Student: The target is the polymerase beta nucleotidyltransferase domain-containing protein from Candidatus Atribacteria bacterium RBG_16_35_8.

Target sequence: MKATAVYKKREEEILDKIVSLLKEDIKPNRILLFGSRAVGKYNPGSDFDIAVDGKKIDVRRMRELKEKLEEVLGLHKVDIIFLESVDKEFENIILRRGKILYERCT

Starting nanobody, numbered sequentially: EVQLVESGGGLVQTGGSLRLSCTASGSLSSLISIGWYRQVPGTQYELVAGILKRDLISYEDSVKGRFTISRDNAKNTLYLQMNSLKPEDTGMYYCAGYGRDEPDKSWGQGTQVTVSS

Here is the predicted structure of the unmutated complex.
Amino acid sequence: MKATAVYKKREEEILDKIVSLLKEDIKPNRILLFGSRAVGKYNPGSDFDIAVDGKKIDVRRMRELKEKLEEVLGLHKVDIIFLESVDKEFENIILRRGKILYERCT
Amino acid sequence: EVQLVESGGGLVQTGGSLRLSCTASGSLSSLISIGWYRQVPGTQYELVAGILKRDLISYEDSVKGRFTISRDNAKNTLYLQMNSLKPEDTGMYYCAGYGRDEPDKSWGQGTQVTVSS
Repeated sequence: MKATAVYKKREEEILDKIVSLLKEDIKPNRILLFGSRAVGKYNPGSDFDIAVDGKKIDVRRMRELKEKLEEVLGLHKVDIIFLESVDKEFENIILRRGKILYERCT
Repeated sequence: EVQLVESGGGLVQTGGSLRLSCTASGSLSSLISIGWYRQVPGTQYELVAGILKRDLISYEDSVKGRFTISRDNAKNTLYLQMNSLKPEDTGMYYCAGYGRDEPDKSWGQGTQVTVSS
């Protein structure tokens, strides 16, 4: 397995873990990947930039969620934003250029 | 919690330039978003230029090509270079941003920009 394929498989495993935790804890409408990983400017040390379409949670719950994520992510870092909390201009860019990781069926 | 202080506003003629600075009391790199907002009295704040994370930049359509946002993390300073200024650029300019765990923005006190004909 070439080095690029190993990094891609590891990335997918991490994203699956992130999605599973966020679905359970937040129950969002959508989860999106944005930032360098979403546009293919990827390196192994890049952050996982995650946008959530759902109700934002308070600081205490966010800290608890981040602790759960750290237990499964090892040395990788994840940043989570809620789409309702960012300026509309940034929300539009994330929705246009981001990758949907999860969307609730209706 | 980050405190933000703006400077560099003033009176300038149409076609002139100004450089706004915003110095943070904490680390700029700890903010998930930071940007420049402006207000004409009686209106809501409008995002003029902003940075989300390290490099996702947005400009208001009316300033594209004339204004440039940048930051210097070593100096904890955000900049707005404003060129080819027009009277409609007149307003109070604010630096604002938030951290990863903050639900609301932290705002500076504002700096006045006045562009005369």

Tutor: All structures and binding effects here are computed predictions, not experimental findings.

Student: I only want substitutions predicted to improve binding. Do serine in place of Tyr98 and alanine in place of Arg100, both in CDR3, qualify?

Tutor: They don't; predicted binding is flat, so the starting nanobody remains the working design. Contact with the target's Val86 and a salt bridge to its Asp79 disappear, while binder Leu52 reaches target Phe34, perhaps compensating.

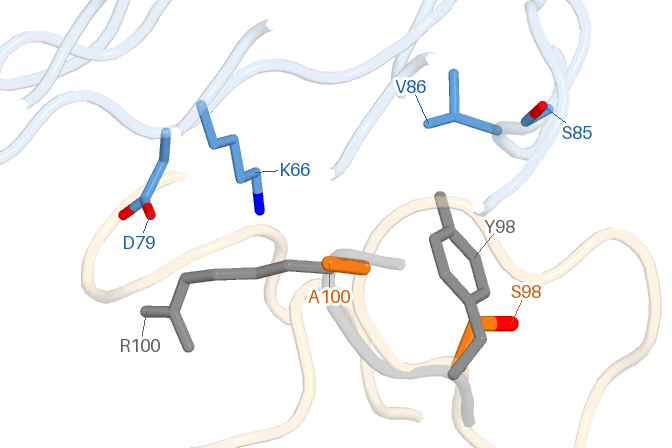
Ser98 and Ala100 near target Asp79 and Val86, with old side chains gray, new ones orange and target residues blue. Each close-up shows one of several predicted models, with close polar atoms joined by dashes; the text counts only contacts that most of the models share.

Student: Does a design with tryptophan in place of Asp101 and valine in place of Pro103 outperform the working design?

Tutor: Yes, it is predicted to, and both carry forward. The old CDR3 residues only grazed the target. Trp101 lies against the target's Met62, Lys66, Leu69, Val78 and Ile80, while Val103 meets its Val59 and Met62 and forms a backbone hydrogen bond to its Lys56. Covering this largely nonpolar surface probably helps, though neither substitution gets sole credit.

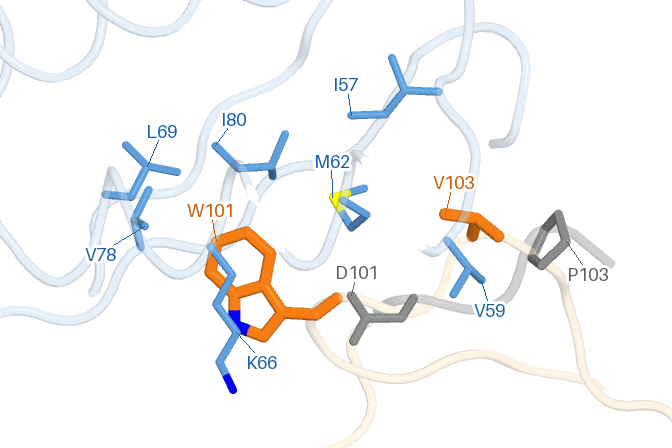
Trp101 and Val103 with target Val59, Met62, Lys66, Leu69, Val78 and Ile80.

Student: True or false: arginine in place of Lys53, in CDR2, gives weaker predicted binding.

Tutor: True, so lysine stays. Both form salt bridges with the target's Asp47, Asp49 and Asp79, so the contacts don't explain the drop.

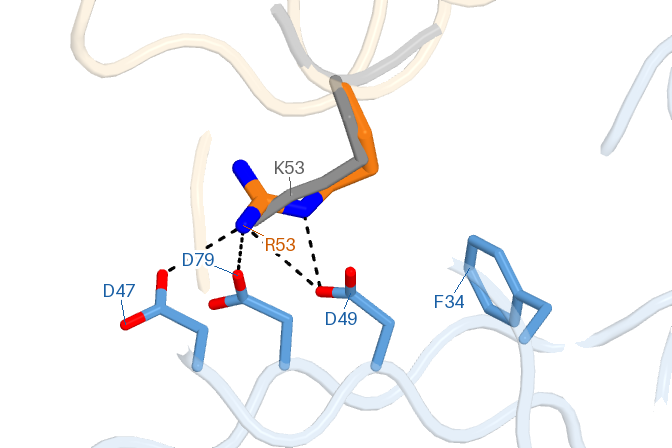
Arg53 with target Asp47, Asp49 and Asp79.

Student: Classify arginine in place of Lys53 plus proline in place of Arg54: affinity-enhancing, affinity-reducing or neutral?

Tutor: Neutral in the prediction, so neither is kept. The salt bridges at 53 persist. Arg54 had no stable partner, whereas proline nestles against the target's Gly35, Ser36 and Val39. Since Arg53 alone does worse, proline seems to offset its cost.

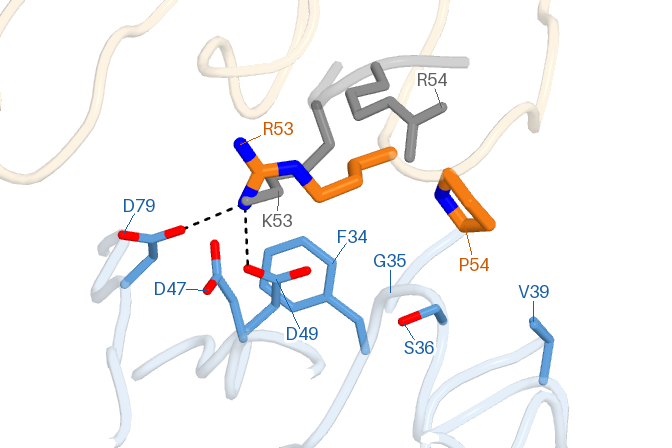
Arg53 and Pro54 with target Gly35, Ser36, Val39, Asp47, Asp49 and Asp79.

Student: Does arginine in place of Ile32, in CDR1, make the binder less effective?

Tutor: Yes, far less by prediction, so isoleucine stays. Arginine still touches the target's Asp79 and Ile81, adding a salt bridge to Asp79 and a hydrogen bond to its Ile80 backbone. Burying a long, charged side chain here may cost more than those bonds repay.

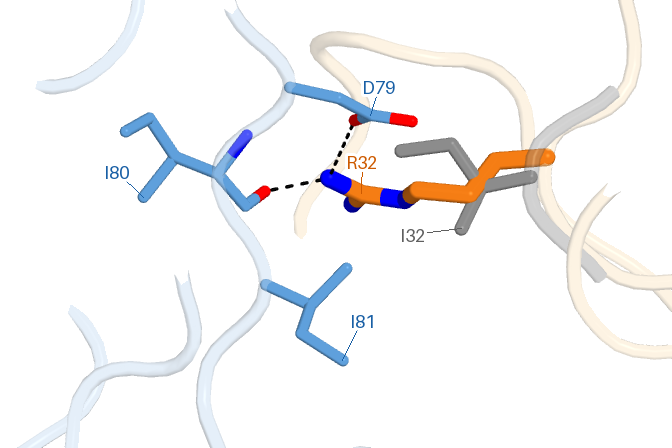
Arg32 with target Asp79, Ile80 and Ile81.

Student: Does leucine in place of Arg100 qualify as an improvement?

Tutor: It doesn't; predicted binding goes down, and arginine stays. Leucine touches the target's Asp79 but loses the salt bridge and a hydrogen bond to its Val78 backbone. Binder Val103 also loses its hydrogen bond. Alanine was tolerated alongside Ser98, so the value of this charge may depend on the surrounding loop.

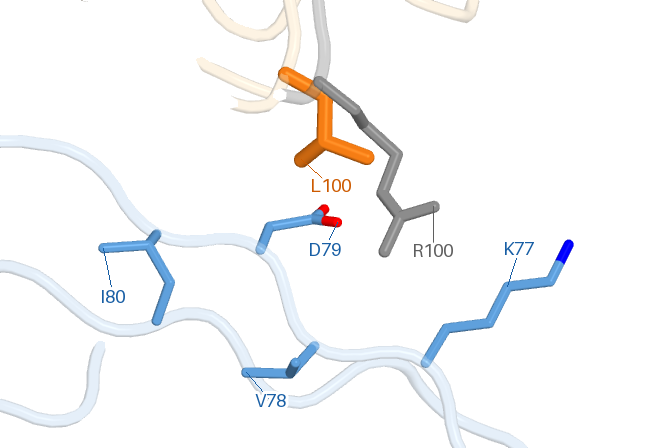
Leu100 with target Lys77, Val78 and Asp79.

Student: Does methionine in place of Ser58, in CDR2, outperform the working design?

Tutor: No, it is predicted to underperform and is dropped. Serine touches the target's Phe90, and methionine reaches its Glu89 as well. The added contact doesn't explain the loss, though the bulk may fit poorly.

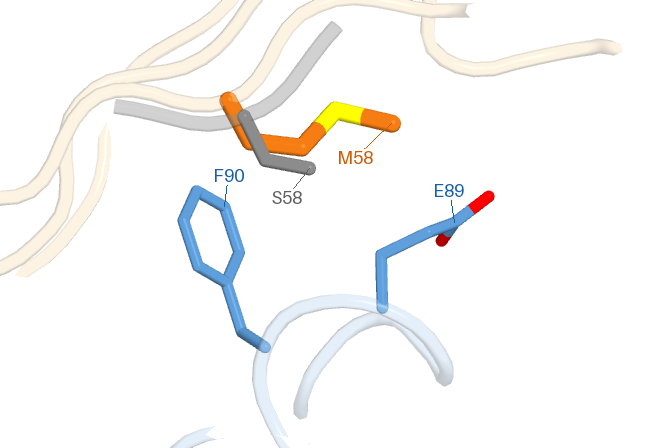
Met58 with target Glu89 and Phe90.

Student: True or false: methionine in place of Gly50, with leucine in place of Trp101, weakens predicted binding.

Tutor: True, greatly, and both are dropped. No reliable bound arrangement emerges, so new contacts can't be read. Gly50, in CDR2, lay just within reach of the target's Phe90, and Trp101 covered the patch around its Met62. Crowding at 50 is plausible, but either substitution could be responsible.

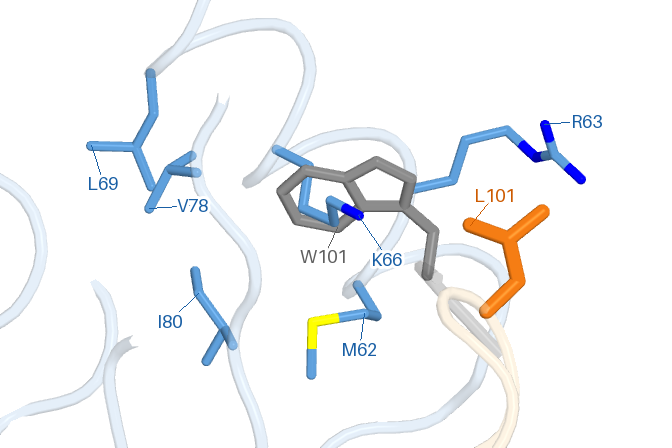
Position 101, changed from tryptophan to leucine, with target Met62, Lys66, Leu69, Val78 and Ile80.

Student: How would you classify glycine in place of Ser58?

Tutor: Neutral for predicted affinity, so serine stays. Contact with the target's Phe90 fades at no evident cost. Given the methionine result, smallness here seems to matter more than contact.

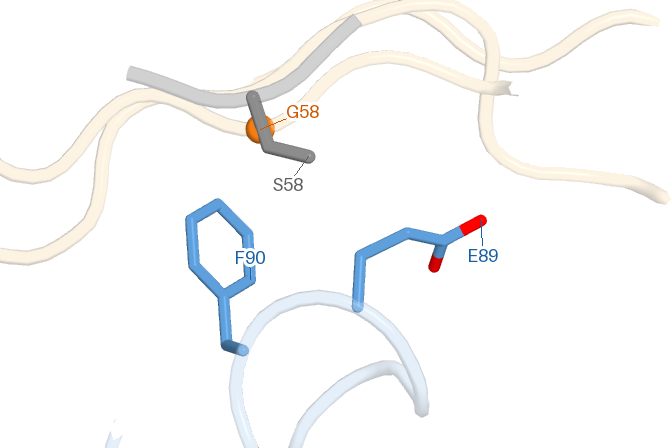
Gly58 with target Glu89 and Phe90.

Student: Do proline in place of Arg54 and leucine in place of Gly99 make the binder less effective?

Tutor: No, more effective in the prediction, and both join the working design. Proline again meets the target's Gly35, Ser36 and Val39. Binder Ile32 and Leu52 gain contact with target Phe34, and binder Ser33 with target Phe90. Neither residue at 99 holds a contact, so any contribution from leucine is probably indirect, perhaps shaping CDR3.

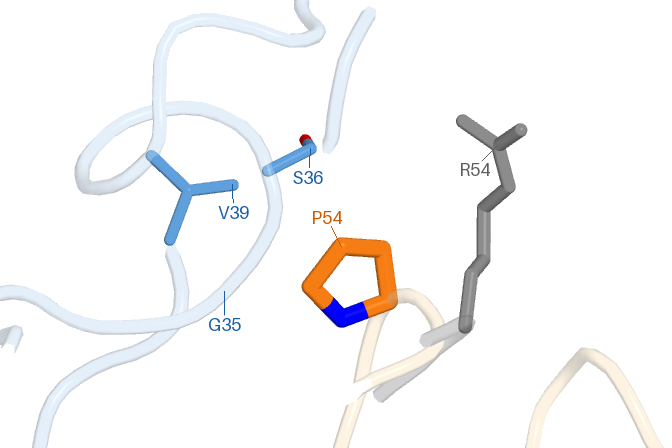
Pro54 with target Gly35, Ser36 and Val39, with the old binder laid onto the new pose.

Student: Do arginine in place of Pro54, isoleucine in place of Tyr98 and phenylalanine in place of Trp101 qualify as an improvement?

Tutor: They don't; predicted binding is flat, so none is kept. Position 54 loses its contacts. Of their former target partners, 98 keeps only Ser85, and 101 only Met62 and Lys66. Gains elsewhere, including binder Val103 against target Phe82, may compensate.

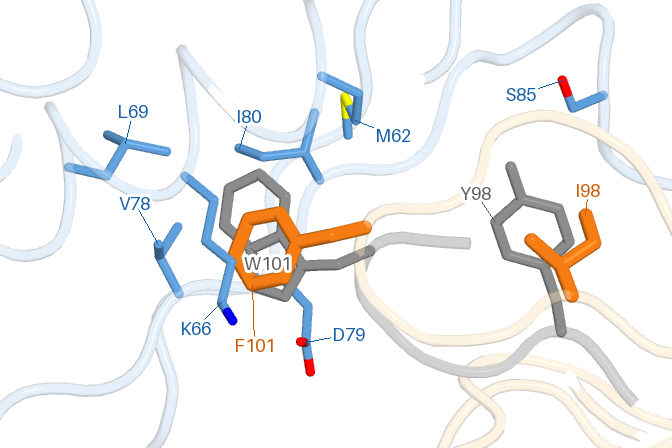
Ile98 and Phe101 with target Met62, Lys66, Ile80 and Ser85.

Student: Does threonine in place of Ser33, in CDR1, outperform the working design?

Tutor: Yes, according to the prediction, and it carries forward. Both residues touch the target's Phe90, but threonine's extra methyl group may fit the ring more snugly. Binder Leu56 also gains contact with target Arg97, while Pro54 loses target Val39.

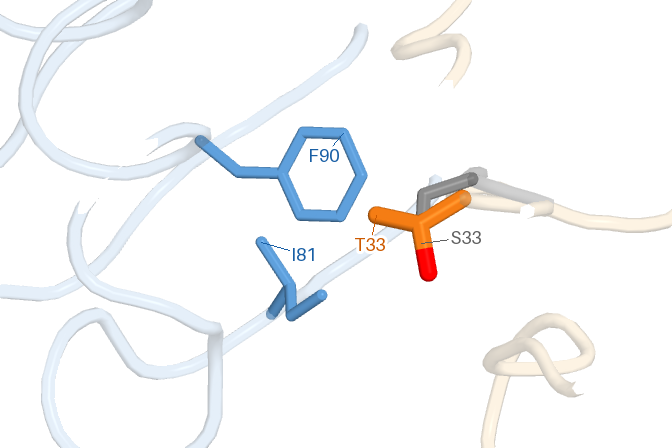
Thr33 with target Ile81 and Phe90.

Student: True or false: isoleucine in place of both Leu28 and Tyr98 weakens predicted binding.

Tutor: False; it is roughly equal, and the working design stands. Position 28, in CDR1, has no lasting contact either way. Ile98 keeps the target's Ile81 and Ser85 but loses its Val86 and the hydrogen bond to its Ser85 backbone. Binder Val103 switches its hydrogen bond from target Lys56 to Ser85, possibly filling that role.

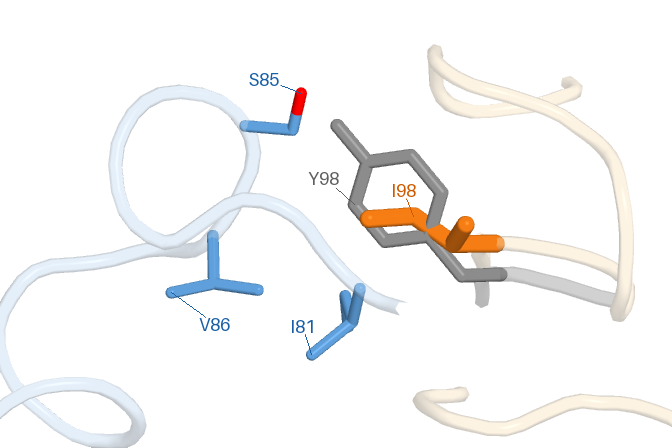
Ile98 with target Ile81, Ser85 and Val86.

Student: Classify arginine in place of Lys53, isoleucine in place of Tyr98 and glycine in place of Trp101, taken together.

Tutor: Predicted to be affinity-enhancing, and all three carry forward. Arg53 pairs with the target's Asp49 and Asp79 but not its Asp47, Ile98 retains only its Ser85, and Gly101 gives up nearly all of tryptophan's contacts. Meanwhile binder Val103 hydrogen-bonds to target Ser85, and binder Asp104 settles against target Lys56. Glycine may let CDR3 rearrange, but no single substitution can be credited.

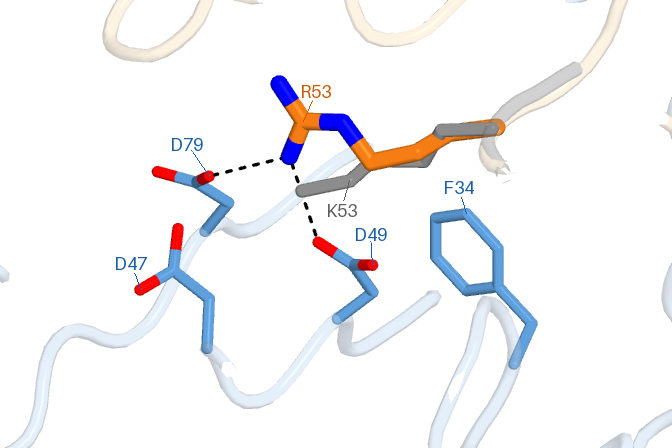
Arg53 with target Phe34, Asp47, Asp49 and Asp79.

Student: Do aspartate in place of Leu56 and leucine in place of Asp104 make the binder less effective?

Tutor: Yes, predicted binding falls sharply, with no dependable complex, and both are dropped. Leu56, in CDR2, rested against the target's Ile93 and Arg97, and Asp104 formed a salt bridge with its Lys56. Putting charge beside a nonpolar residue and removing an ion pair could each hurt.

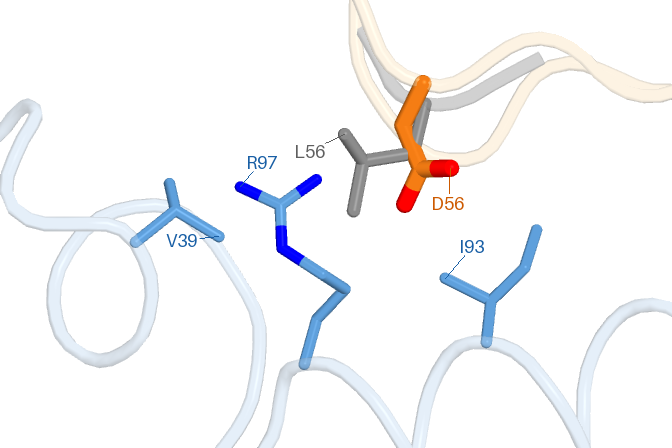
Asp56 with target Val39, Ile93 and Arg97, with the variant laid onto the earlier design's pose.

Student: Do leucine in place of Ile51 and tyrosine in place of Asp104 qualify as an improvement?

Tutor: They don't; predicted binding goes down, and neither is kept. Position 51, in CDR2, only skims the target's Phe90 either way. Tyrosine touches its Lys56 but cannot form the salt bridge, a plausible though unisolated cause. Binder Ile98 also loses target Ser85.

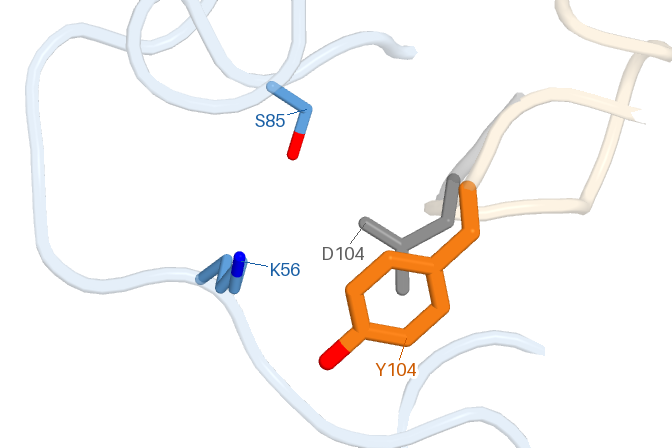
Tyr104 with target Lys56 and Ser85.

Student: Which design is best overall?

Tutor: The working design with Thr33, Arg53, Pro54, Ile98, Leu99, Gly101 and Val103. It is predicted to bind far better than the start, with a confidently modelled interface.

Final sequence: EVQLVESGGGLVQTGGSLRLSCTASGSLSSLITIGWYRQVPGTQYELVAGILRPDLISYEDSVKGRFTISRDNAKNTLYLQMNSLKPEDTGMYYCAGILRGEVDKSWGQGTQVTVSS

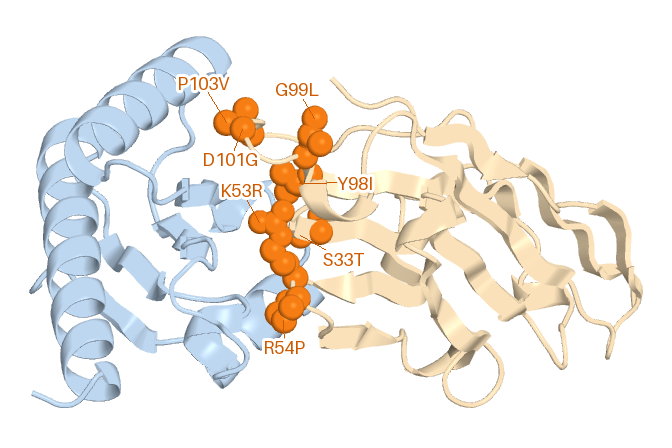
The final complex, with target pale blue, binder pale orange and side chains that differ from the start as orange spheres.

Student: What does this target want from a binder?

Tutor: The predictions favor close, largely nonpolar contact around the target's Phe34, Ile81, Phe90 and Ile93, supplied by binder Ile32, Thr33, Leu47, Leu52 and Leu56, with compact Pro54 against target Gly35 and Ser36.

They also favor matched charges: positive residues at binder 53 and 100 facing the target's Asp47, Asp49 and Asp79, and binder Asp104 facing its Lys56. Binder Tyr37 and Lys105 hold target Asp87, though neither is varied. Whether lysine or arginine suits 53 appears to depend on accompanying substitutions. Val103 covers target Met62, while 101 can be large or tiny in the right company.

They disfavor arginine at 32, leucine at 100 and bulk at 58. Less certainly, since these come from paired substitutions, avoid bulk at 50, a negative charge at 56 and an uncharged residue at 104.